Minibinder designs against a gammaproteobacterial ABM domain-containing protein

The binder covers a largely helical surface of the target, an ABM domain-containing protein from Gammaproteobacteria. The patch also takes in a glycine-containing loop and a short stretch of strand.

Target sequence: MELNTDSGHVTVIIDVSFTESPEVVTAFIRDEQTPFIVNQGGDQLERFEWYLDEDSQSGTLIEAFHSPAAWEILADKVLGSPVNIRFGELFTINNFTVLGALTPKLNEKLQAMNPQIKSYVGGAC

Starting binder, 94 residues: NVDTPESKRLAKGKAQFIYPEAKLYMERALAEVKRDTGNSEAIALIKETLRKLKAAFERVMSLVDNSAKTEVVAQAQKELAGVFRDGVAKLLAQ

The binder's first helix runs along target residues Asp76 to Ile93, while its third helix sits beside target Ile85, Arg86 and Glu89. Nothing here is measured in a lab: both structures and outcomes are computed predictions. Each round changes one binder residue in the parent, the best design so far, which stays in place unless a variant beats it.

With Lys14Glu, the binder is predicted to rank far below the parent. Lys14, on the first helix, hydrogen-bonds to the backbone of target Glu89 and Phe91. Glutamate cannot donate those bonds and merely rests against Glu89, probably adding charge repulsion to the loss.

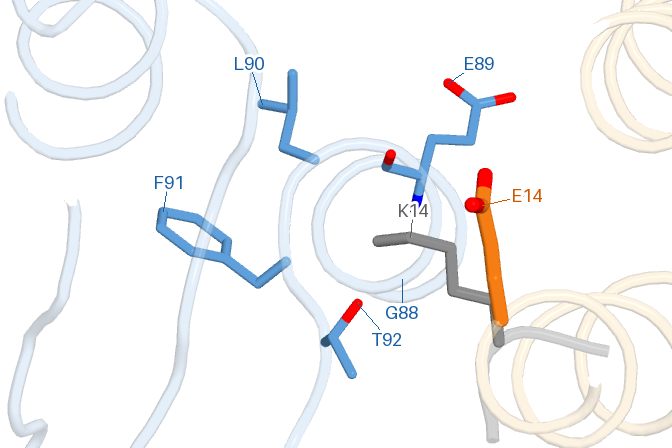
Lys14Glu near target Glu89 and Phe91, with the old side chain gray, the new one orange and target residues blue. Dashes in these pictures mark polar contacts in a single prediction; the discussion ignores those that don't recur across predictions.

The Phe84Trp form is predicted to grip the target much less tightly. Phe84, on the third helix, lies against target Ile85, and tryptophan also reaches Gly80 and Asn84. Binder Glu21 gains a salt bridge to target Lys109 but loses its packing with Asn84 and Ile85, and binder Ile18 leaves Glu89. The larger ring seems to disturb its neighbours' fit.

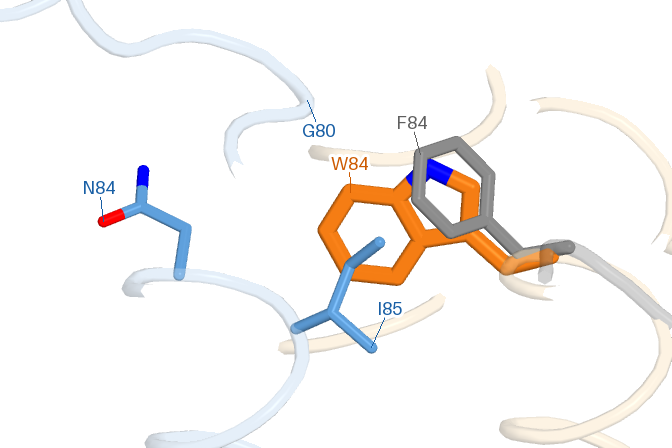
Phe84Trp beside target Gly80, Asn84 and Ile85, with the old binder laid onto the new pose.

The Arg9Lys variant is expected to bind about as well as the parent. Both long, positive side chains only graze target Asn114 from the start of the first helix, so the swap alters little.

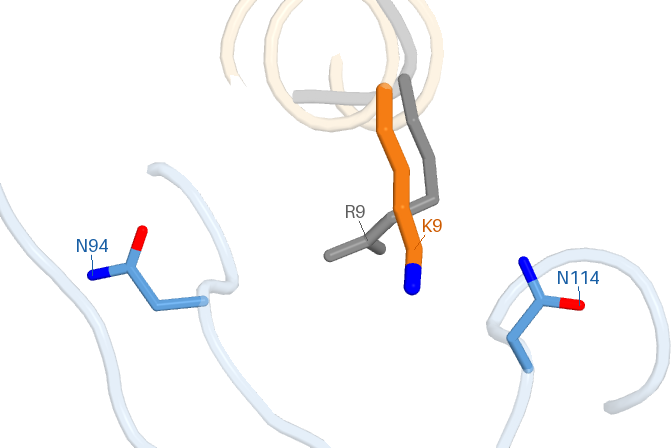
Arg9Lys near target Asn94 and Asn114.

With Tyr25Trp in place, the binder is expected to bind as before. Either ring lies against target Gly80 and Pro82. Glycine and proline suit a flat aromatic partner, and the site apparently accepts both sizes.

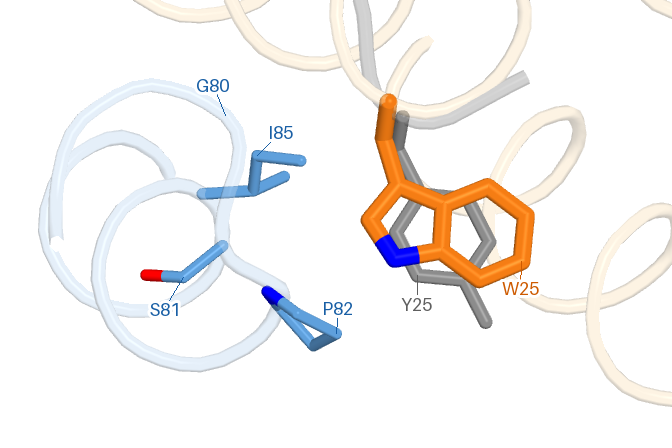
Tyr25Trp beside target Gly80 and Pro82.

If Ile18Thr is introduced, predicted binding stays about the same. Ile18 touches target Gly88 and Glu89, whereas the smaller threonine just brushes Gly88. Binder Arg9 and Leu10 pick up contacts with target Asn94, which may offset the loss.

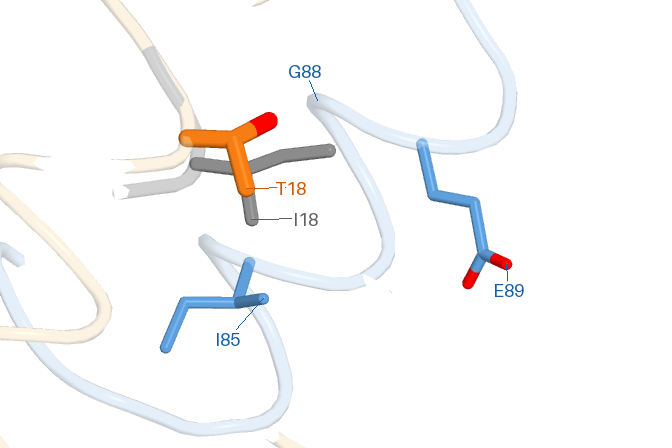
Ile18Thr near target Gly88 and Glu89.

As for Gln16Leu, the modelled binder holds the target more tightly. Gln16, on the first helix, has no lasting target contact, while leucine lightly touches Ala112 and Met113. Binder Arg9 also gains a hydrogen bond to the backbone of target Asn94. A nonpolar, helix-friendly residue may suit this hydrophobic edge, though such light contacts explain the gain only in part. Leu16 is carried forward.

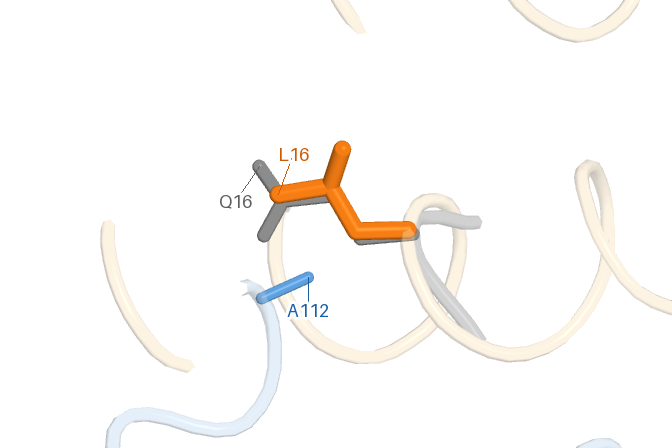
Gln16Leu near target Ala112.

With Glu21Asn, the binder is predicted to rank above the parent. Asparagine keeps the glutamate's hydrogen bonds to target Asn84 and the Gly80 backbone, and stays against Ile85, giving up only Leu79. A shorter, neutral amide that both donates and accepts hydrogen bonds plausibly fits here without the cost of burying a charge. The parent is now Gln16Leu/Glu21Asn.

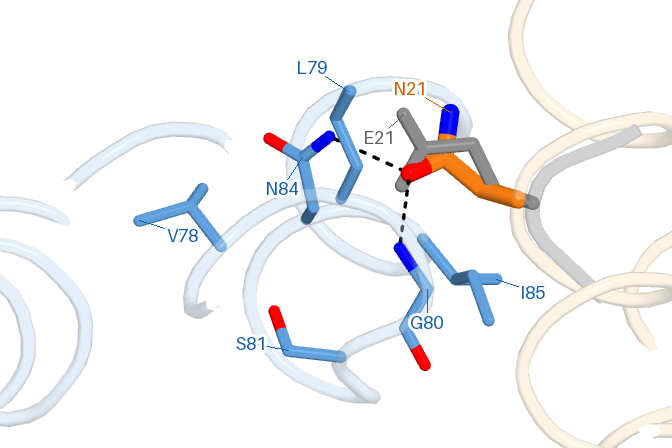
Glu21Asn among target Leu79, Gly80, Asn84 and Ile85.

The Tyr25Met form is predicted to grip much less tightly. In this parent, Tyr25 rests on target Pro82. Methionine touches Gly80 and Ile85 as well, but binder Phe84 loses Pro82 and binder Arg9 loses its bond to Asn94. Since tryptophan is tolerated, the flat ring seems to matter more than a wider spread of contacts.

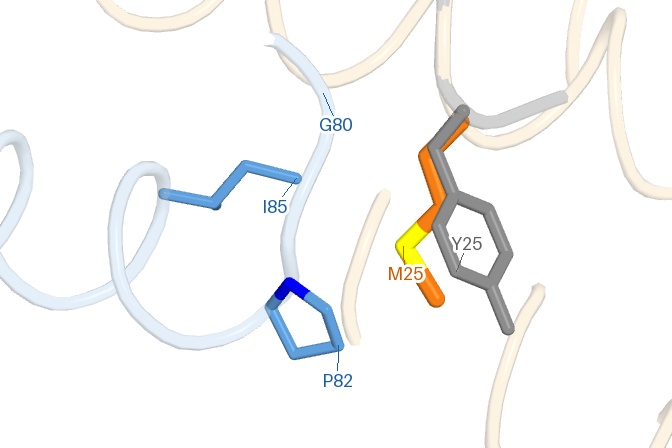
Tyr25Met beside target Gly80, Pro82 and Ile85.

The Arg9Tyr variant is predicted to bind less avidly than the parent. Tyrosine trades the hydrogen bond to the target's Asn94 backbone for one to the Ala112 backbone and leans on Asn114, while binder Leu10 leaves target Thr92. Given the earlier lysine result, a flexible, positive side chain may sit better beside this strand than a rigid ring.

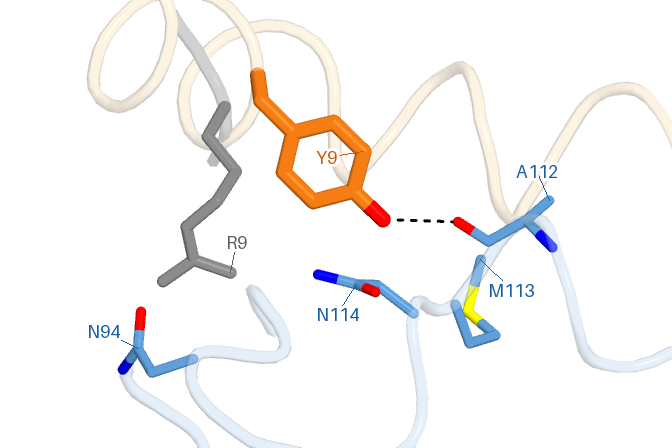
Arg9Tyr near target Asn94, Ala112 and Asn114.

With Ala22Gly in place, the binder is expected to bind more loosely. Both residues only skim target Ile85, so local contacts do not explain the drop. Glycine may loosen the first helix, which would fit binder Arg9 losing its bond to target Asn94.

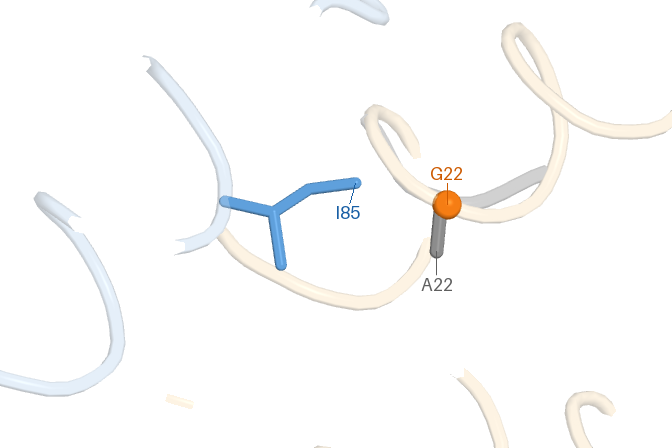
Ala22Gly near target Ile85.

If Glu41Asp is introduced, predicted binding stays about the same. This position is on the second helix, where neither acid makes steady contact with the target.

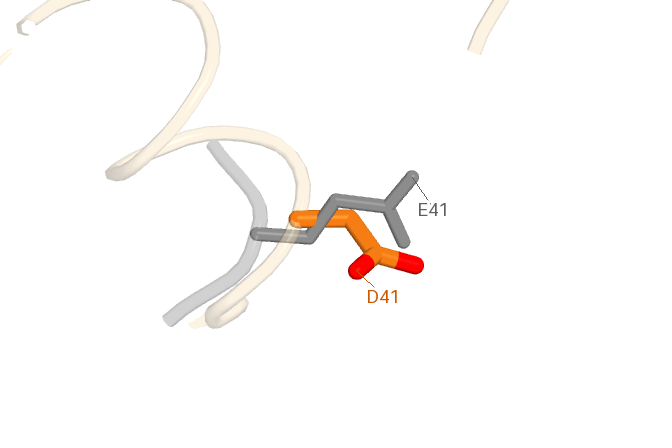
Glu41Asp, with no target residue close enough to be drawn.

As for Tyr25Thr, the modelled binder holds the target far more loosely. Threonine gains a hydrogen bond to the backbone of target Gly80 but gives up Pro82, as does binder Phe84. As with methionine, the new contact apparently cannot replace a ring over the proline.

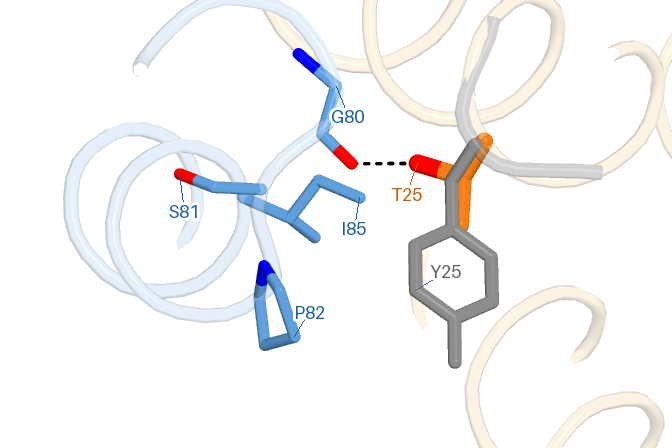
Tyr25Thr beside target Gly80 and Pro82.

With Asn21Leu, the binder is expected to rank far below the parent. The prediction settles on no reliable arrangement of the complex, so leucine's contacts cannot be read. It resembles asparagine in size but cannot make the side-chain hydrogen bonds to target Gly80 and Asn84, which is the probable cause.

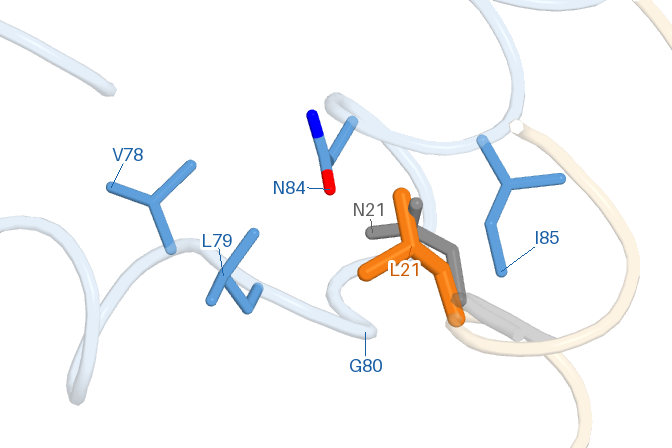
Asn21Leu near target Gly80, Asn84 and Ile85.

The Lys14Leu form is predicted to grip much less tightly. In this parent, Lys14 hydrogen-bonds to the backbone of target Gly88, Glu89 and Phe91, where a helix ends and exposed carbonyls would welcome a positive group. Leucine only lies against Gly88, and binder Arg9 and Leu10 lose contacts with the target strand. A neutral replacement thus fares badly too, suggesting that the amine itself is needed.

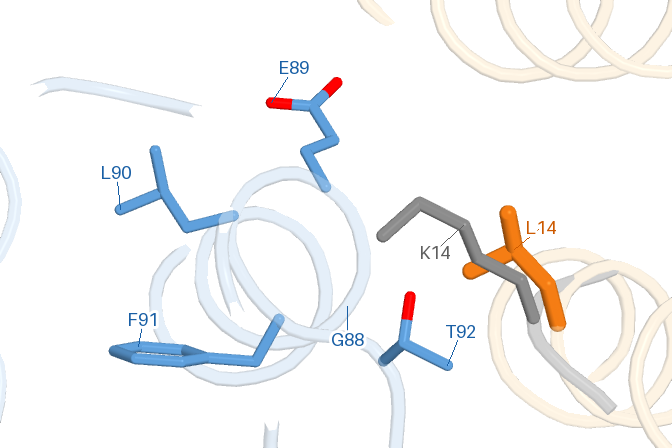
Lys14Leu near target Gly88, Glu89 and Phe91.

The Arg28Lys variant is predicted to bind less avidly than the parent. Arg28, late in the first helix, hydrogen-bonds to the backbone of target Asp76 and Leu79, which lysine hardly reaches. The charge is unchanged, so arginine's length and forked hydrogen-bonding tip probably make the difference.

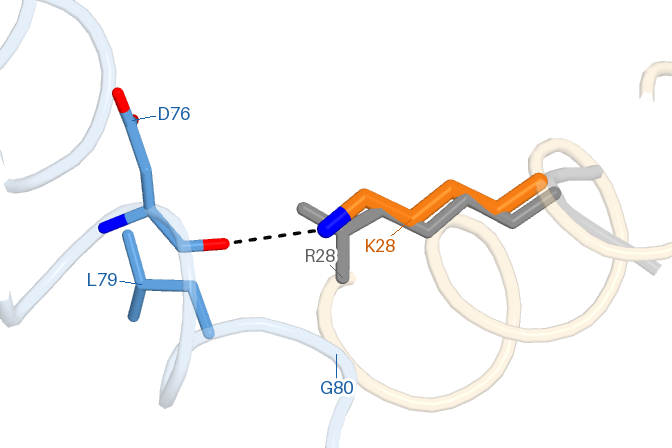
Arg28Lys near target Asp76 and Leu79.

With Arg28Gly in place, the binder is expected to bind more loosely. Glycine makes no steady target contact, and the bonds to Asp76 and Leu79 disappear. As with lysine, binder Arg9 and Leu10 also lose contacts at the opposite end, so Arg28 may help seat the whole helix.

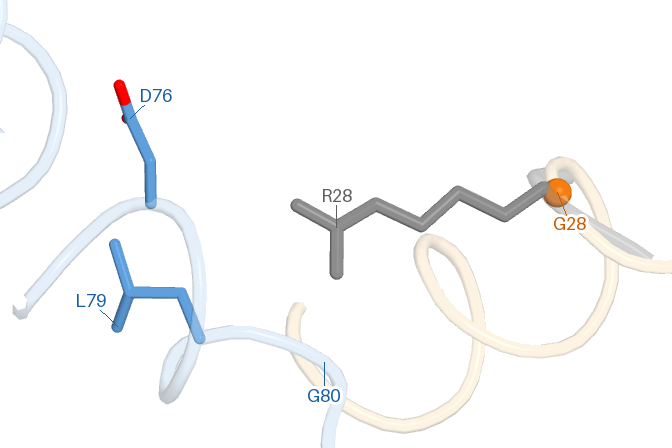
Arg28Gly near target Asp76 and Leu79.

If Ala22Met is introduced, predicted binding stays about the same. Methionine makes fuller contact with target Ile85 than alanine does, but binder Phe84 loses target Pro82. Alanine and methionine both favor helices and glycine does not, so helix support may count for more here than packing.

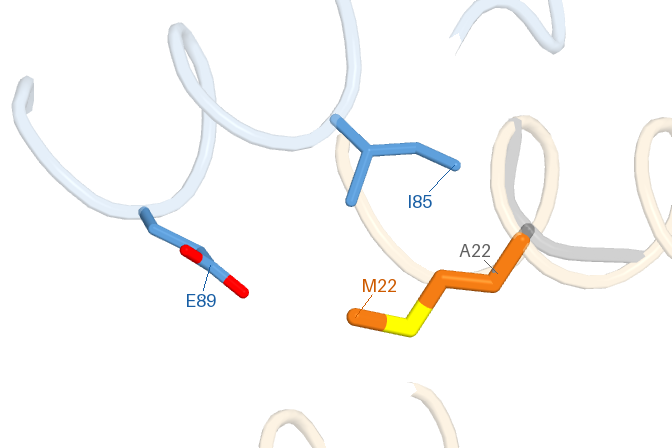
Ala22Met near target Ile85 and Glu89.

As for Phe17Asn, the modelled binder holds the target far more loosely. Phe17 reaches from the first helix into a mostly hydrophobic pocket lined by target Asn84, Phe87, Gly88, Ile93 and Met113. The small, polar asparagine keeps only Met113, presumably leaving much of the pocket unfilled.

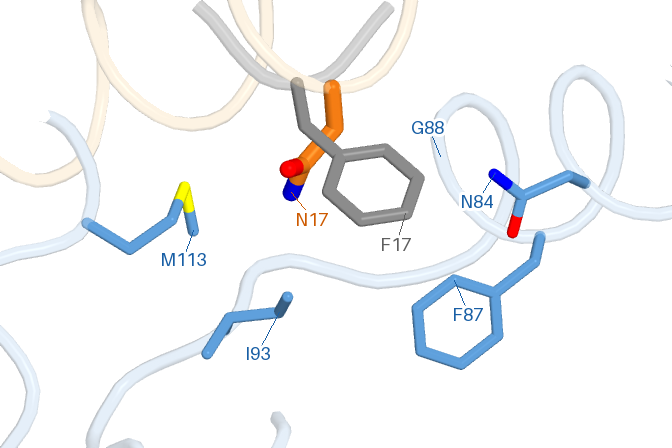
Phe17Asn among target Asn84, Phe87, Gly88, Ile93 and Met113.

With Asn21Arg, the binder is predicted to rank below the parent. Arginine still hydrogen-bonds to target Asn84 and touches Leu79, Gly80 and Ile85, but the bond to the Gly80 backbone goes, and binder Leu24 loses Gly80 too. Keeping some polar contact may be why it fares less badly than leucine, though it seems too long for the site.

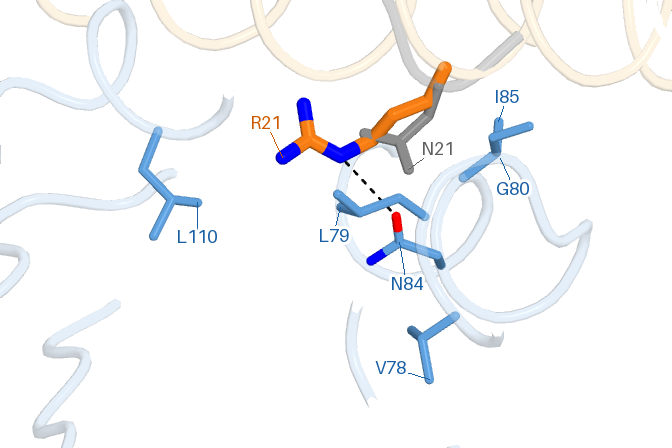
Asn21Arg among target Leu79, Gly80, Asn84 and Ile85.

The best design overall is Gln16Leu/Glu21Asn. It is predicted to bind far better than the starting binder, with a confidently modelled interface.

Final sequence: NVDTPESKRLAKGKALFIYPNAKLYMERALAEVKRDTGNSEAIALIKETLRKLKAAFERVMSLVDNSAKTEVVAQAQKELAGVFRDGVAKLLAQ

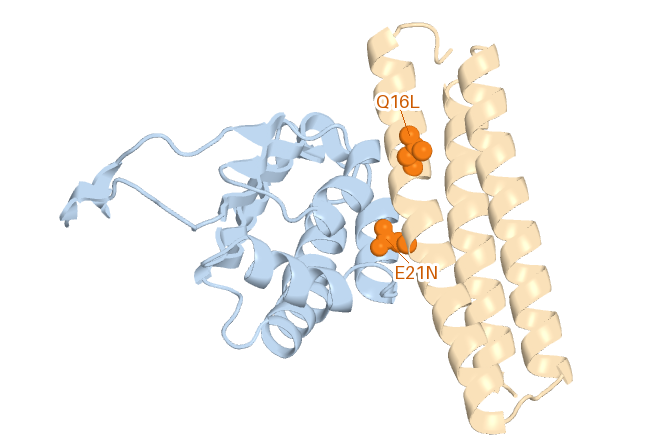
The final complex, with the target pale blue, the binder pale orange and the side chains that differ from the start as orange spheres.

The predictions favor a binder whose first helix combines ring packing with hydrogen bonds to the target's backbone. On the binder, they favor lysine at 14 for the backbone of target Gly88, Glu89 and Phe91, and arginine at 28 for that of Asp76 and Leu79. Between these, they favor phenylalanine at 17 for the hydrophobic pocket, asparagine at 21 for target Gly80 and Asn84, and tyrosine or tryptophan at 25 over Pro82. Leucine at 16 helps at the edge, and phenylalanine at 84 supports the interface from the third helix. Positions 18, 22 and 41 allow some latitude, as does arginine or lysine at 9.

The predictions disfavor removing the amine at 14, a small polar residue at 17, a nonpolar or long side chain at 21, losing the ring at 25 and shortening the side chain at 28. They also disfavor tyrosine at 9, glycine at 22 and tryptophan at 84. On this surface, extra contacts are not expected to help when they displace the existing ones.